# Antibody variants against Ribonuclease Y 1

The target is the HD domain of Ribonuclease Y 1 from Levilactobacillus brevis.

Target sequence: ALAHSIEVAKITGVLAAELGEDVTLAKRAGLLHDIGRAAEHEDDNSYITTGMELTKKYRESSVVVNAIAAQAEETAAQSVIAELVSTADIISAT

Starting antibody Fv, numbered sequentially along each chain: VH: QVQLQQSGPRLVRPSQTLSLTCAISGDLFLGLTYYYSWIRQSPSRGLEWLGRTSPLPILPNDYAVSVKSRITVNPDTSRNQFTLQLNSVTPEDTALYYCARSRGKSKSGGFLYWGQGTLVTVSS VL: QSALTQPASVSGSPGQSITISCTGTSSDIGDGNYVSWYQQHPDKAPKVLLYDDSNRASGVSSRFSGSKSGNTASLTISGLQAEDQADYHCSSLASDNTLVFGGGTKLTVL

Predicted complex (target, then binder):
Amino acid sequence: ALAHSIEVAKITGVLAAELGEDVTLAKRAGLLHDIGRAAEHEDDNSYITTGMELTKKYRESSVVVNAIAAQAEETAAQSVIAELVSTADIISAT
Amino acid sequence: QVQLQQSGPRLVRPSQTLSLTCAISGDLFLGLTYYYSWIRQSPSRGLEWLGRTSPLPILPNDYAVSVKSRITVNPDTSRNQFTLQLNSVTPEDTALYYCARSRGKSKSGGFLYWGQGTLVTVSS
Amino acid sequence: QSALTQPASVSGSPGQSITISCTGTSSDIGDGNYVSWYQQHPDKAPKVLLYDDSNRASGVSSRFSGSKSGNTASLTISGLQAEDQADYHCSSLASDNTLVFGGGTKLTVL
């Protein structure tokens, strides 16, 4: 839960630094990528929609919103940072 | 849009190595977080998953038990391609071969994108 | 021989609902493994219908739905139409990280 999100944030930040991306934004995207899991979970993908809505409500960058959205099978990453969040998430899970 | 384009020989002699290539286009980014699979289809066996690889090193290759001793699947990141090598083929390896892509974290391994298929005949 | 068992054929009339089953072992389906479903018309590559048991792929009609109970996953097609006549395949990611397919089901629309 929180420990996973912190780990993803750290890994995403390291990857962003290596590629010359915005490290602060990358860490934030990684930290918030699973924020929708704190809400009601009727199916495995509803947390993505909830996370997108929460981050839009709190006026997060579109990069953060897309990093959450790109967790869905058919939604494309629209930034390097979104790809790095996905990569970090896999690294953390293994 | 993402497209998987297959290439390779359509006729292979018994005991030789079947080699196929799958090229990925239409992806704006590296696509590191995907698995790429080879799947074949024959009238007698239906769809048969053979193995998968990913350009992301932390994602391990997995191979079907039935072919594990003869198969290699490798990424070719410089060309945004993946290859199949199936050694020591017999006529039983005659099939329609597909490549397909799934997300590396997919719970079902669902294949949202498929190549066009390559019919490979193994015959003298 | 397929790891997952599907009926060889199913038939229905236009407007009816039909269900195609996909049965495996506990390690193939029953231990929380997720199932995908594919439609394949003659001479075409399979096309994903559902993934993760019940999530419809983009552009797939709501007439297609999926469910799972125990070791059996099910694909239901409501409001059957002529273009639904095709082969249907299930697959799962087994507990050993190998992918397994069912033997396929030929759907005939009468």

Every structure and binding outcome here comes from prediction, not measurement.

## Heavy-chain Gly104 to Ile

Problem: Is the starting binder improved by this CDR-H3 mutation?

Solution: It appears so; predicted binding is far better. Glycine makes no steady contact, whereas isoleucine rests against target Ile90, probably burying hydrophobic surface. Among other shifts, the backbone of heavy-chain Leu30 and Gly31 gains hydrogen bonds to target Glu83. This becomes the best design so far, on which the next trial builds.

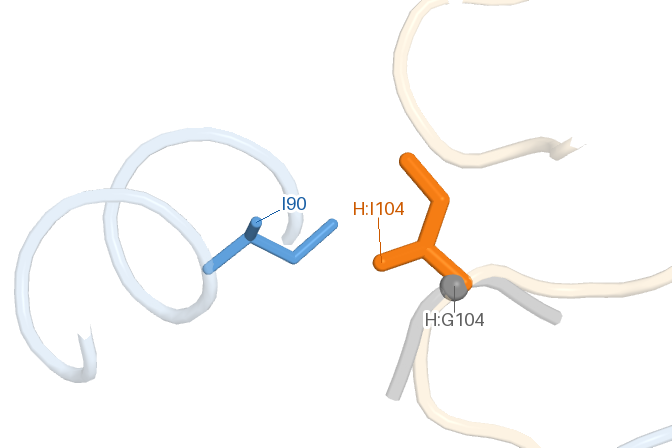
Heavy-chain Gly104 to Ile, with the old residue gray, the new orange and target Ile90 blue. Throughout, dashed lines are the polar contacts of just the one model drawn; the discussion ignores those that don't recur across predictions.

## Heavy-chain Arg103 to Lys

Problem: What happens to binding with lysine at this CDR-H3 position?

Solution: It is predicted to improve, and the mutation is kept. Both positive side chains hydrogen-bond to the target backbone at Ala70 and Thr75, but lysine trades a bond at Glu73 for one at Ala72. Its compact tip may fit these carbonyls better.

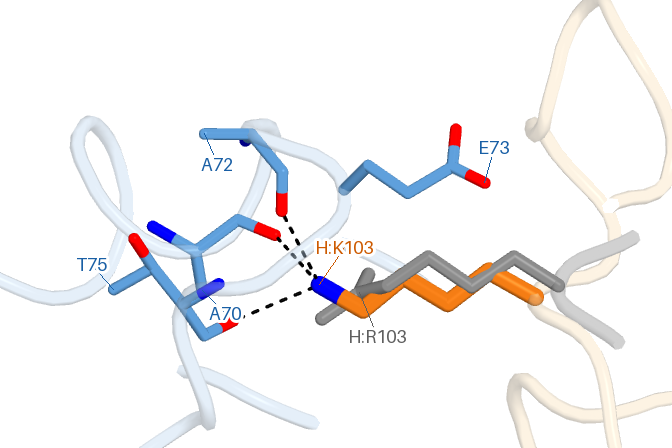
Heavy-chain Arg103 to Lys, with target Ala70, Ala72, Glu73 and Thr75.

## Heavy-chain Ser106 to Gly

Problem: Is this CDR-H3 mutation neutral for binding?

Solution: No, it is predicted to be detrimental, so serine stays. Glycine loses the hydrogen bond to target Glu73, presumably for lack of a hydroxyl.

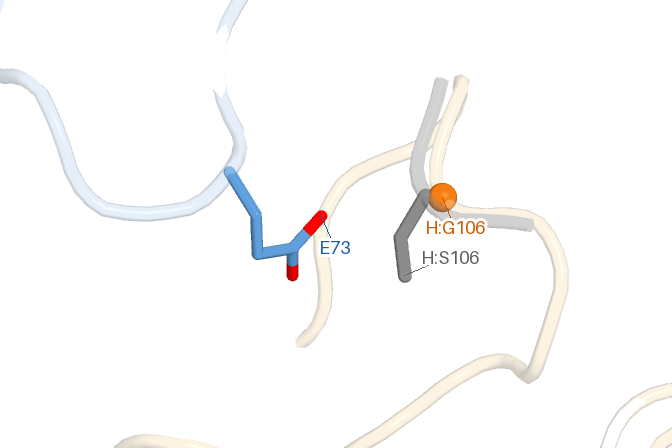
Heavy-chain Ser106 to Gly, with target Glu73.

## Heavy-chain Leu59 to Ser

Problem: Is the binder improved by this CDR-H2 mutation?

Solution: It appears not; modelled binding worsens greatly, and leucine stays. Leucine lies against target Ile90, which the small, polar serine only grazes, probably leaving hydrophobic surface uncovered.

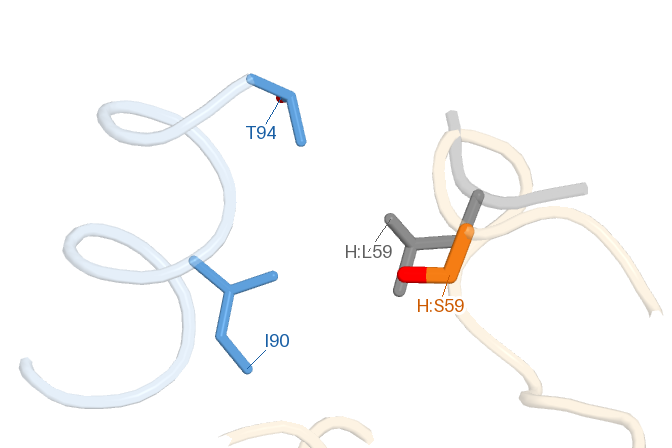
Heavy-chain Leu59 to Ser, with target Ile90 and Thr94.

## Light-chain Tyr51 to Pro

Problem: What happens if we put proline at this framework position?

Solution: Predicted binding gets much weaker, so tyrosine remains. Tyrosine contacts target Glu73 and Glu74, while proline reaches only Glu73. Glu74 also loses its contact with heavy-chain Leu112 and its hydrogen bond to the backbone of light-chain Ser58, suggesting a looser hold on this target loop.

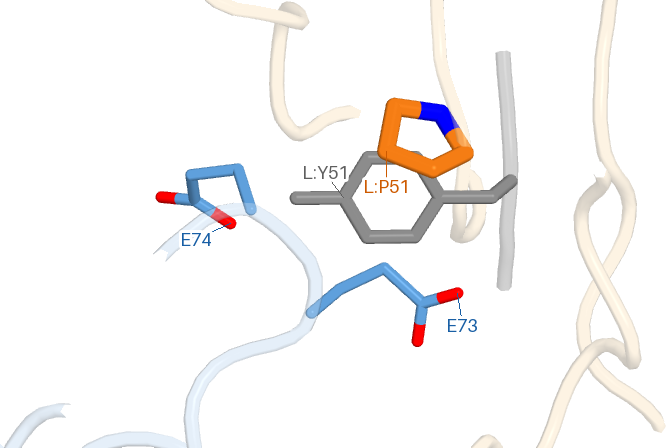
Light-chain Tyr51 to Pro, with target Glu73 and Glu74.

## Heavy-chain Lys103 to Asp

Problem: Does this CDR-H3 charge reversal leave binding unchanged?

Solution: No, it is predicted to be highly detrimental, and lysine stays. The variant cannot be placed reliably, so its contacts are unknown. Aspartate cannot donate lysine's hydrogen bonds to the target backbone, and target Glu73 may repel it.

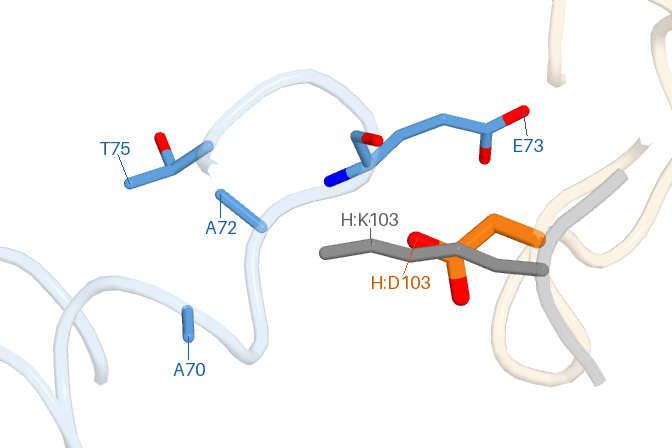
Heavy-chain Lys103 to Asp, overlaid on the earlier pose with target Ala70, Ala72, Glu73 and Thr75.

## Heavy-chain Ile58 to Tyr

Problem: Is the binder improved by tyrosine here in CDR-H2?

Solution: It appears not; computed binding is far worse, so isoleucine stays. Isoleucine only brushes target Thr94. Tyrosine contacts both Thr94 and Ile91 and hydrogen-bonds to the latter's backbone, but heavy-chain Leu59 leaves target Ile90. The bulky ring may disturb neighbouring packing.

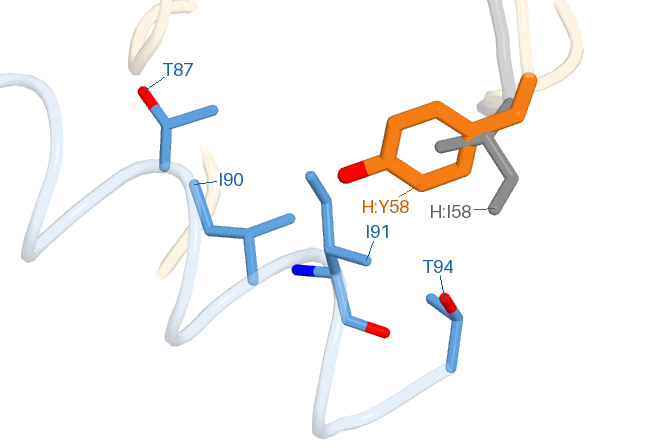
Heavy-chain Ile58 to Tyr, with target Thr87, Ile90, Ile91 and Thr94.

## Heavy-chain Gly31 to Glu

Problem: What happens to binding with this CDR-H1 mutation?

Solution: It is predicted to weaken sharply, and glycine remains. Glycine's backbone hydrogen bond to target Glu83 gives way to a close approach of negative charges. Heavy-chain Leu30 and Leu32 lose their backbone bonds to Glu83 too, although heavy-chain Thr33 gains a bond. Repulsion probably rearranges the loop.

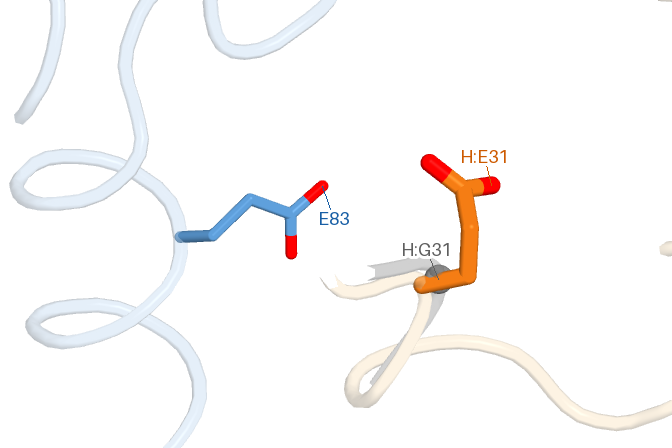
Heavy-chain Gly31 to Glu, with target Glu83.

## Heavy-chain Ser108 to Arg

Problem: Is this CDR-H3 mutation neutral as far as binding goes?

Solution: No, predicted binding worsens, so serine stays. Serine hardly reaches target Glu73, while arginine forms a salt bridge with target Asp44. Heavy-chain Leu59 loses target Ile90, but these mixed changes do not clearly explain the result.

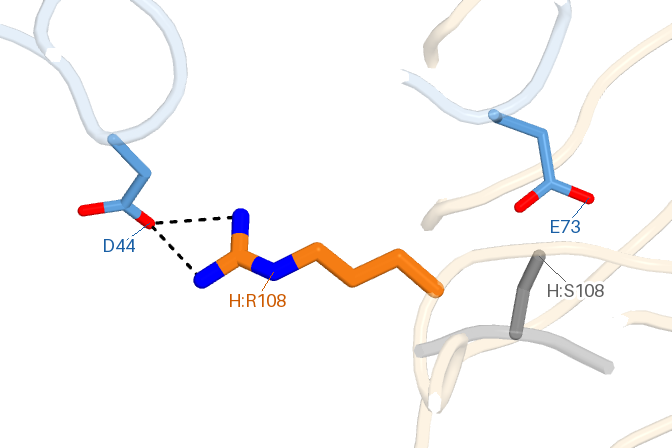
Heavy-chain Ser108 to Arg, with target Asp44 and Glu73.

## Light-chain Tyr51 to Leu

Problem: Is the binder improved by leucine at this framework position?

Solution: It appears not; modelled binding falls steeply, and the mutation is dropped. Leucine keeps contact with target Glu73 but loses Glu74, and heavy-chain Leu112 loses both. Hydrophobicity alone seems a poor substitute for tyrosine's broad ring.

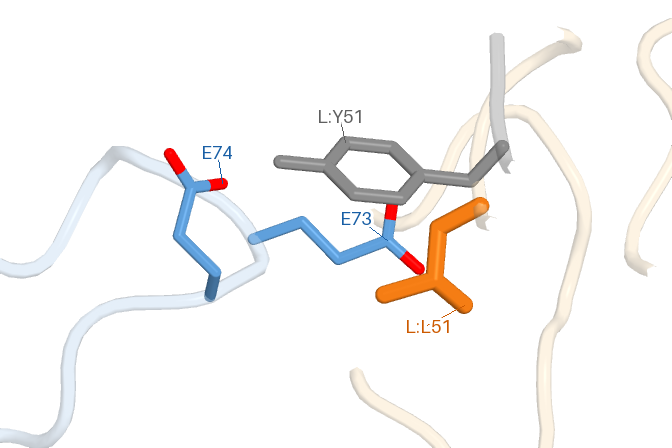
Light-chain Tyr51 to Leu, with target Glu73 and Glu74.

## Light-chain Tyr51 to His

Problem: What happens if we go with histidine instead?

Solution: Predicted binding gets weaker, so tyrosine stays. Histidine also holds target Glu73 and loses Glu74, but heavy-chain Leu112 keeps its contacts. A smaller flat ring may partly stand in for tyrosine, which would explain a milder loss than with proline or leucine.

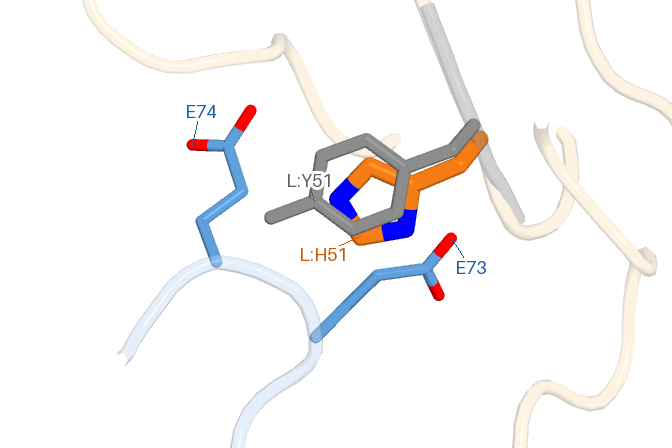
Light-chain Tyr51 to His, with target Glu73 and Glu74.

## Heavy-chain Gly31 to Pro

Problem: Is proline a neutral change here in CDR-H1?

Solution: No, it is predicted to be very harmful, and glycine stays. No dependable model of the complex emerges. Proline lacks a backbone NH and restricts loop shape, so it plausibly prevents the hydrogen bond to target Glu83.

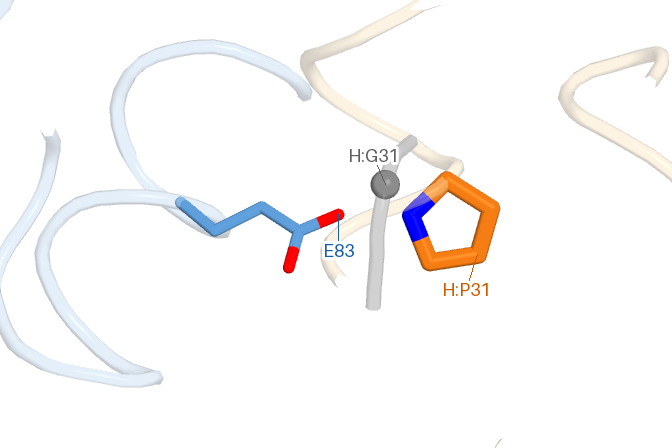
Heavy-chain Gly31 to Pro, with target Glu83.

## Heavy-chain Phe29 to Leu

Problem: Is the binder improved by this CDR-H1 mutation?

Solution: It appears so; predicted binding strengthens, and leucine joins the best design so far. Both side chains lie against target Ala77, Gln78, Ser79 and Val80, while heavy-chain Lys107 gains packing against target Asp44. Leucine may fit more comfortably, though the contacts leave the reason open.

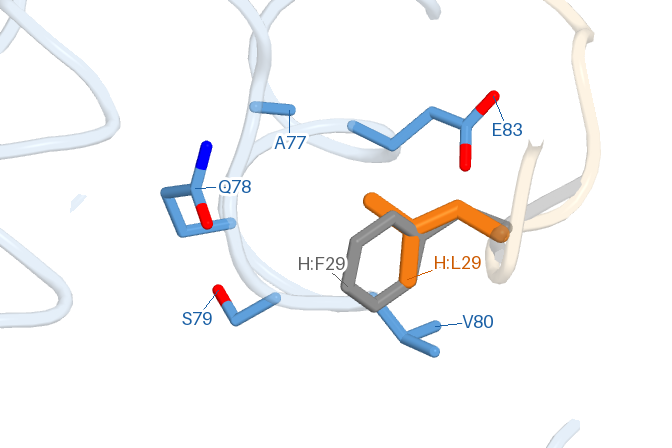
Heavy-chain Phe29 to Leu, with target Ala77, Gln78, Ser79, Val80 and Glu83.

## Light-chain Ala57 to Pro

Problem: What happens to binding with this CDR-L2 mutation?

Solution: It is computed to become much weaker, so alanine remains. Alanine's faint contact with target Glu74 disappears, as does the backbone hydrogen bond from light-chain Ser58 to Glu74. Proline may reshape the backbone, and a new bond between light-chain Tyr51 and Glu74 apparently cannot compensate.

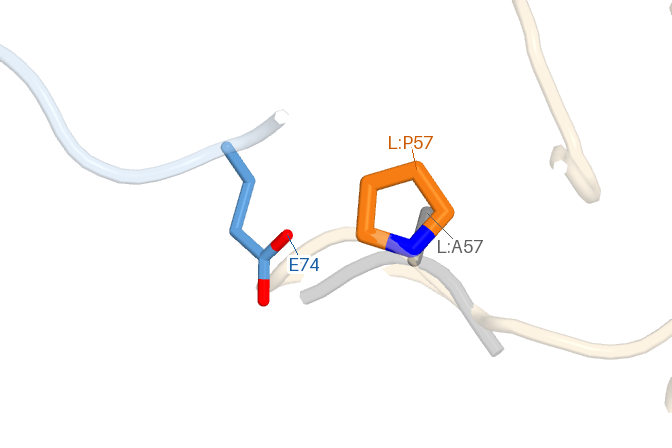
Light-chain Ala57 to Pro, with target Glu74.

## Heavy-chain Lys105 to Val

Problem: Is this CDR-H3 mutation neutral for binding?

Solution: No, the predicted loss is large, and lysine stays. Both residues touch target Ile90, but valine cannot form lysine's salt bridge with target Asp89, suggesting that the charge pair matters.

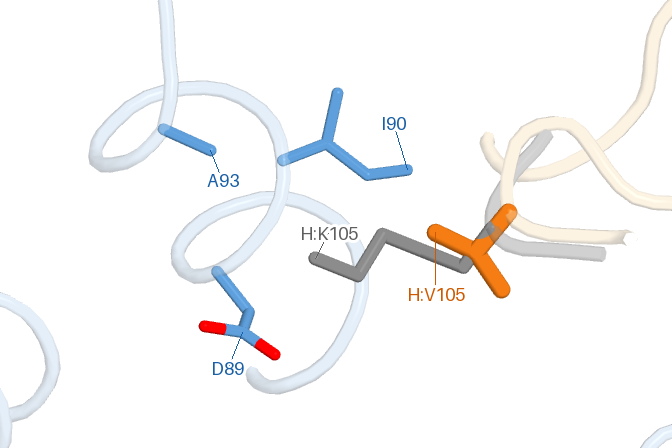
Heavy-chain Lys105 to Val, with target Asp89, Ile90 and Ala93.

## Heavy-chain Ser106 to Arg

Problem: Is the binder improved by arginine at this CDR-H3 position?

Solution: It appears not; predicted binding is far worse, so serine stays. The hydrogen bond to target Glu73 vanishes, and arginine finds no lasting partner. Heavy-chain Lys103 loses its bonds to target Ala72 and Thr75, and heavy-chain Lys105 its salt bridge to target Asp89. Arginine's bulk probably displaces the loop.

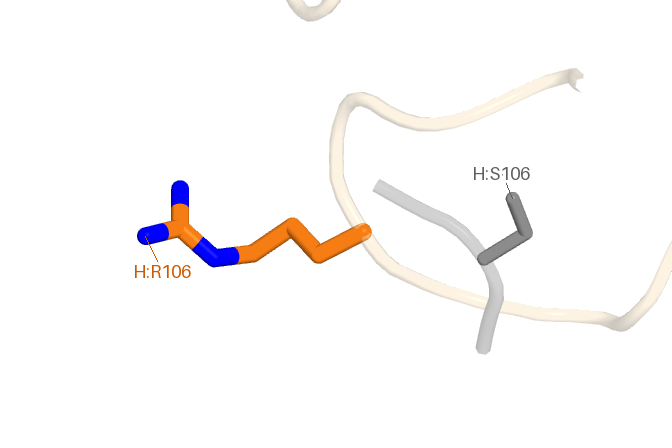
Heavy-chain Ser106 to Arg, with the earlier binder overlaid on the new pose.

## The final design and what the target wants

The best design overall carries heavy-chain Gly104 to Ile, Arg103 to Lys and Phe29 to Leu, and is predicted to bind far better than the start.

Final sequence: VH: QVQLQQSGPRLVRPSQTLSLTCAISGDLLLGLTYYYSWIRQSPSRGLEWLGRTSPLPILPNDYAVSVKSRITVNPDTSRNQFTLQLNSVTPEDTALYYCARSKIKSKSGGFLYWGQGTLVTVSS VL: QSALTQPASVSGSPGQSITISCTGTSSDIGDGNYVSWYQQHPDKAPKVLLYDDSNRASGVSSRFSGSKSGNTASLTISGLQAEDQADYHCSSLASDNTLVFGGGTKLTVL

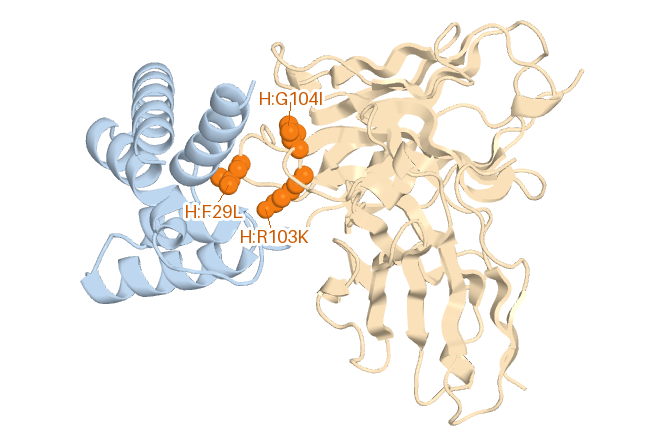
The final complex, with the target pale blue, the binder pale orange and the changed side chains as orange spheres.

The predictions favor precisely placed positive charges and hydrogen-bond donors on the heavy chain: Lys103 against the target backbone at Ala70, Ala72 and Thr75, Lys105 opposite target Asp89, and the small Ser106 at target Glu73. Heavy-chain Lys107 pairs with target Asp44, though no trial tests it.

They also favor aliphatic side chains, with heavy-chain Ile104 and Leu59 covering target Ile90, and heavy-chain Leu29 lying along target Ala77 through Val80. Target Glu73 and Glu74 are best served by the broad ring of light-chain Tyr51, and target Glu83 by the backbone around heavy-chain Gly31.

The predictions disfavor acidic residues facing the target's glutamates, proline at or beside backbone hydrogen bonds, and bulky replacements at heavy-chain positions 58, 106 and 108, even when they add contacts.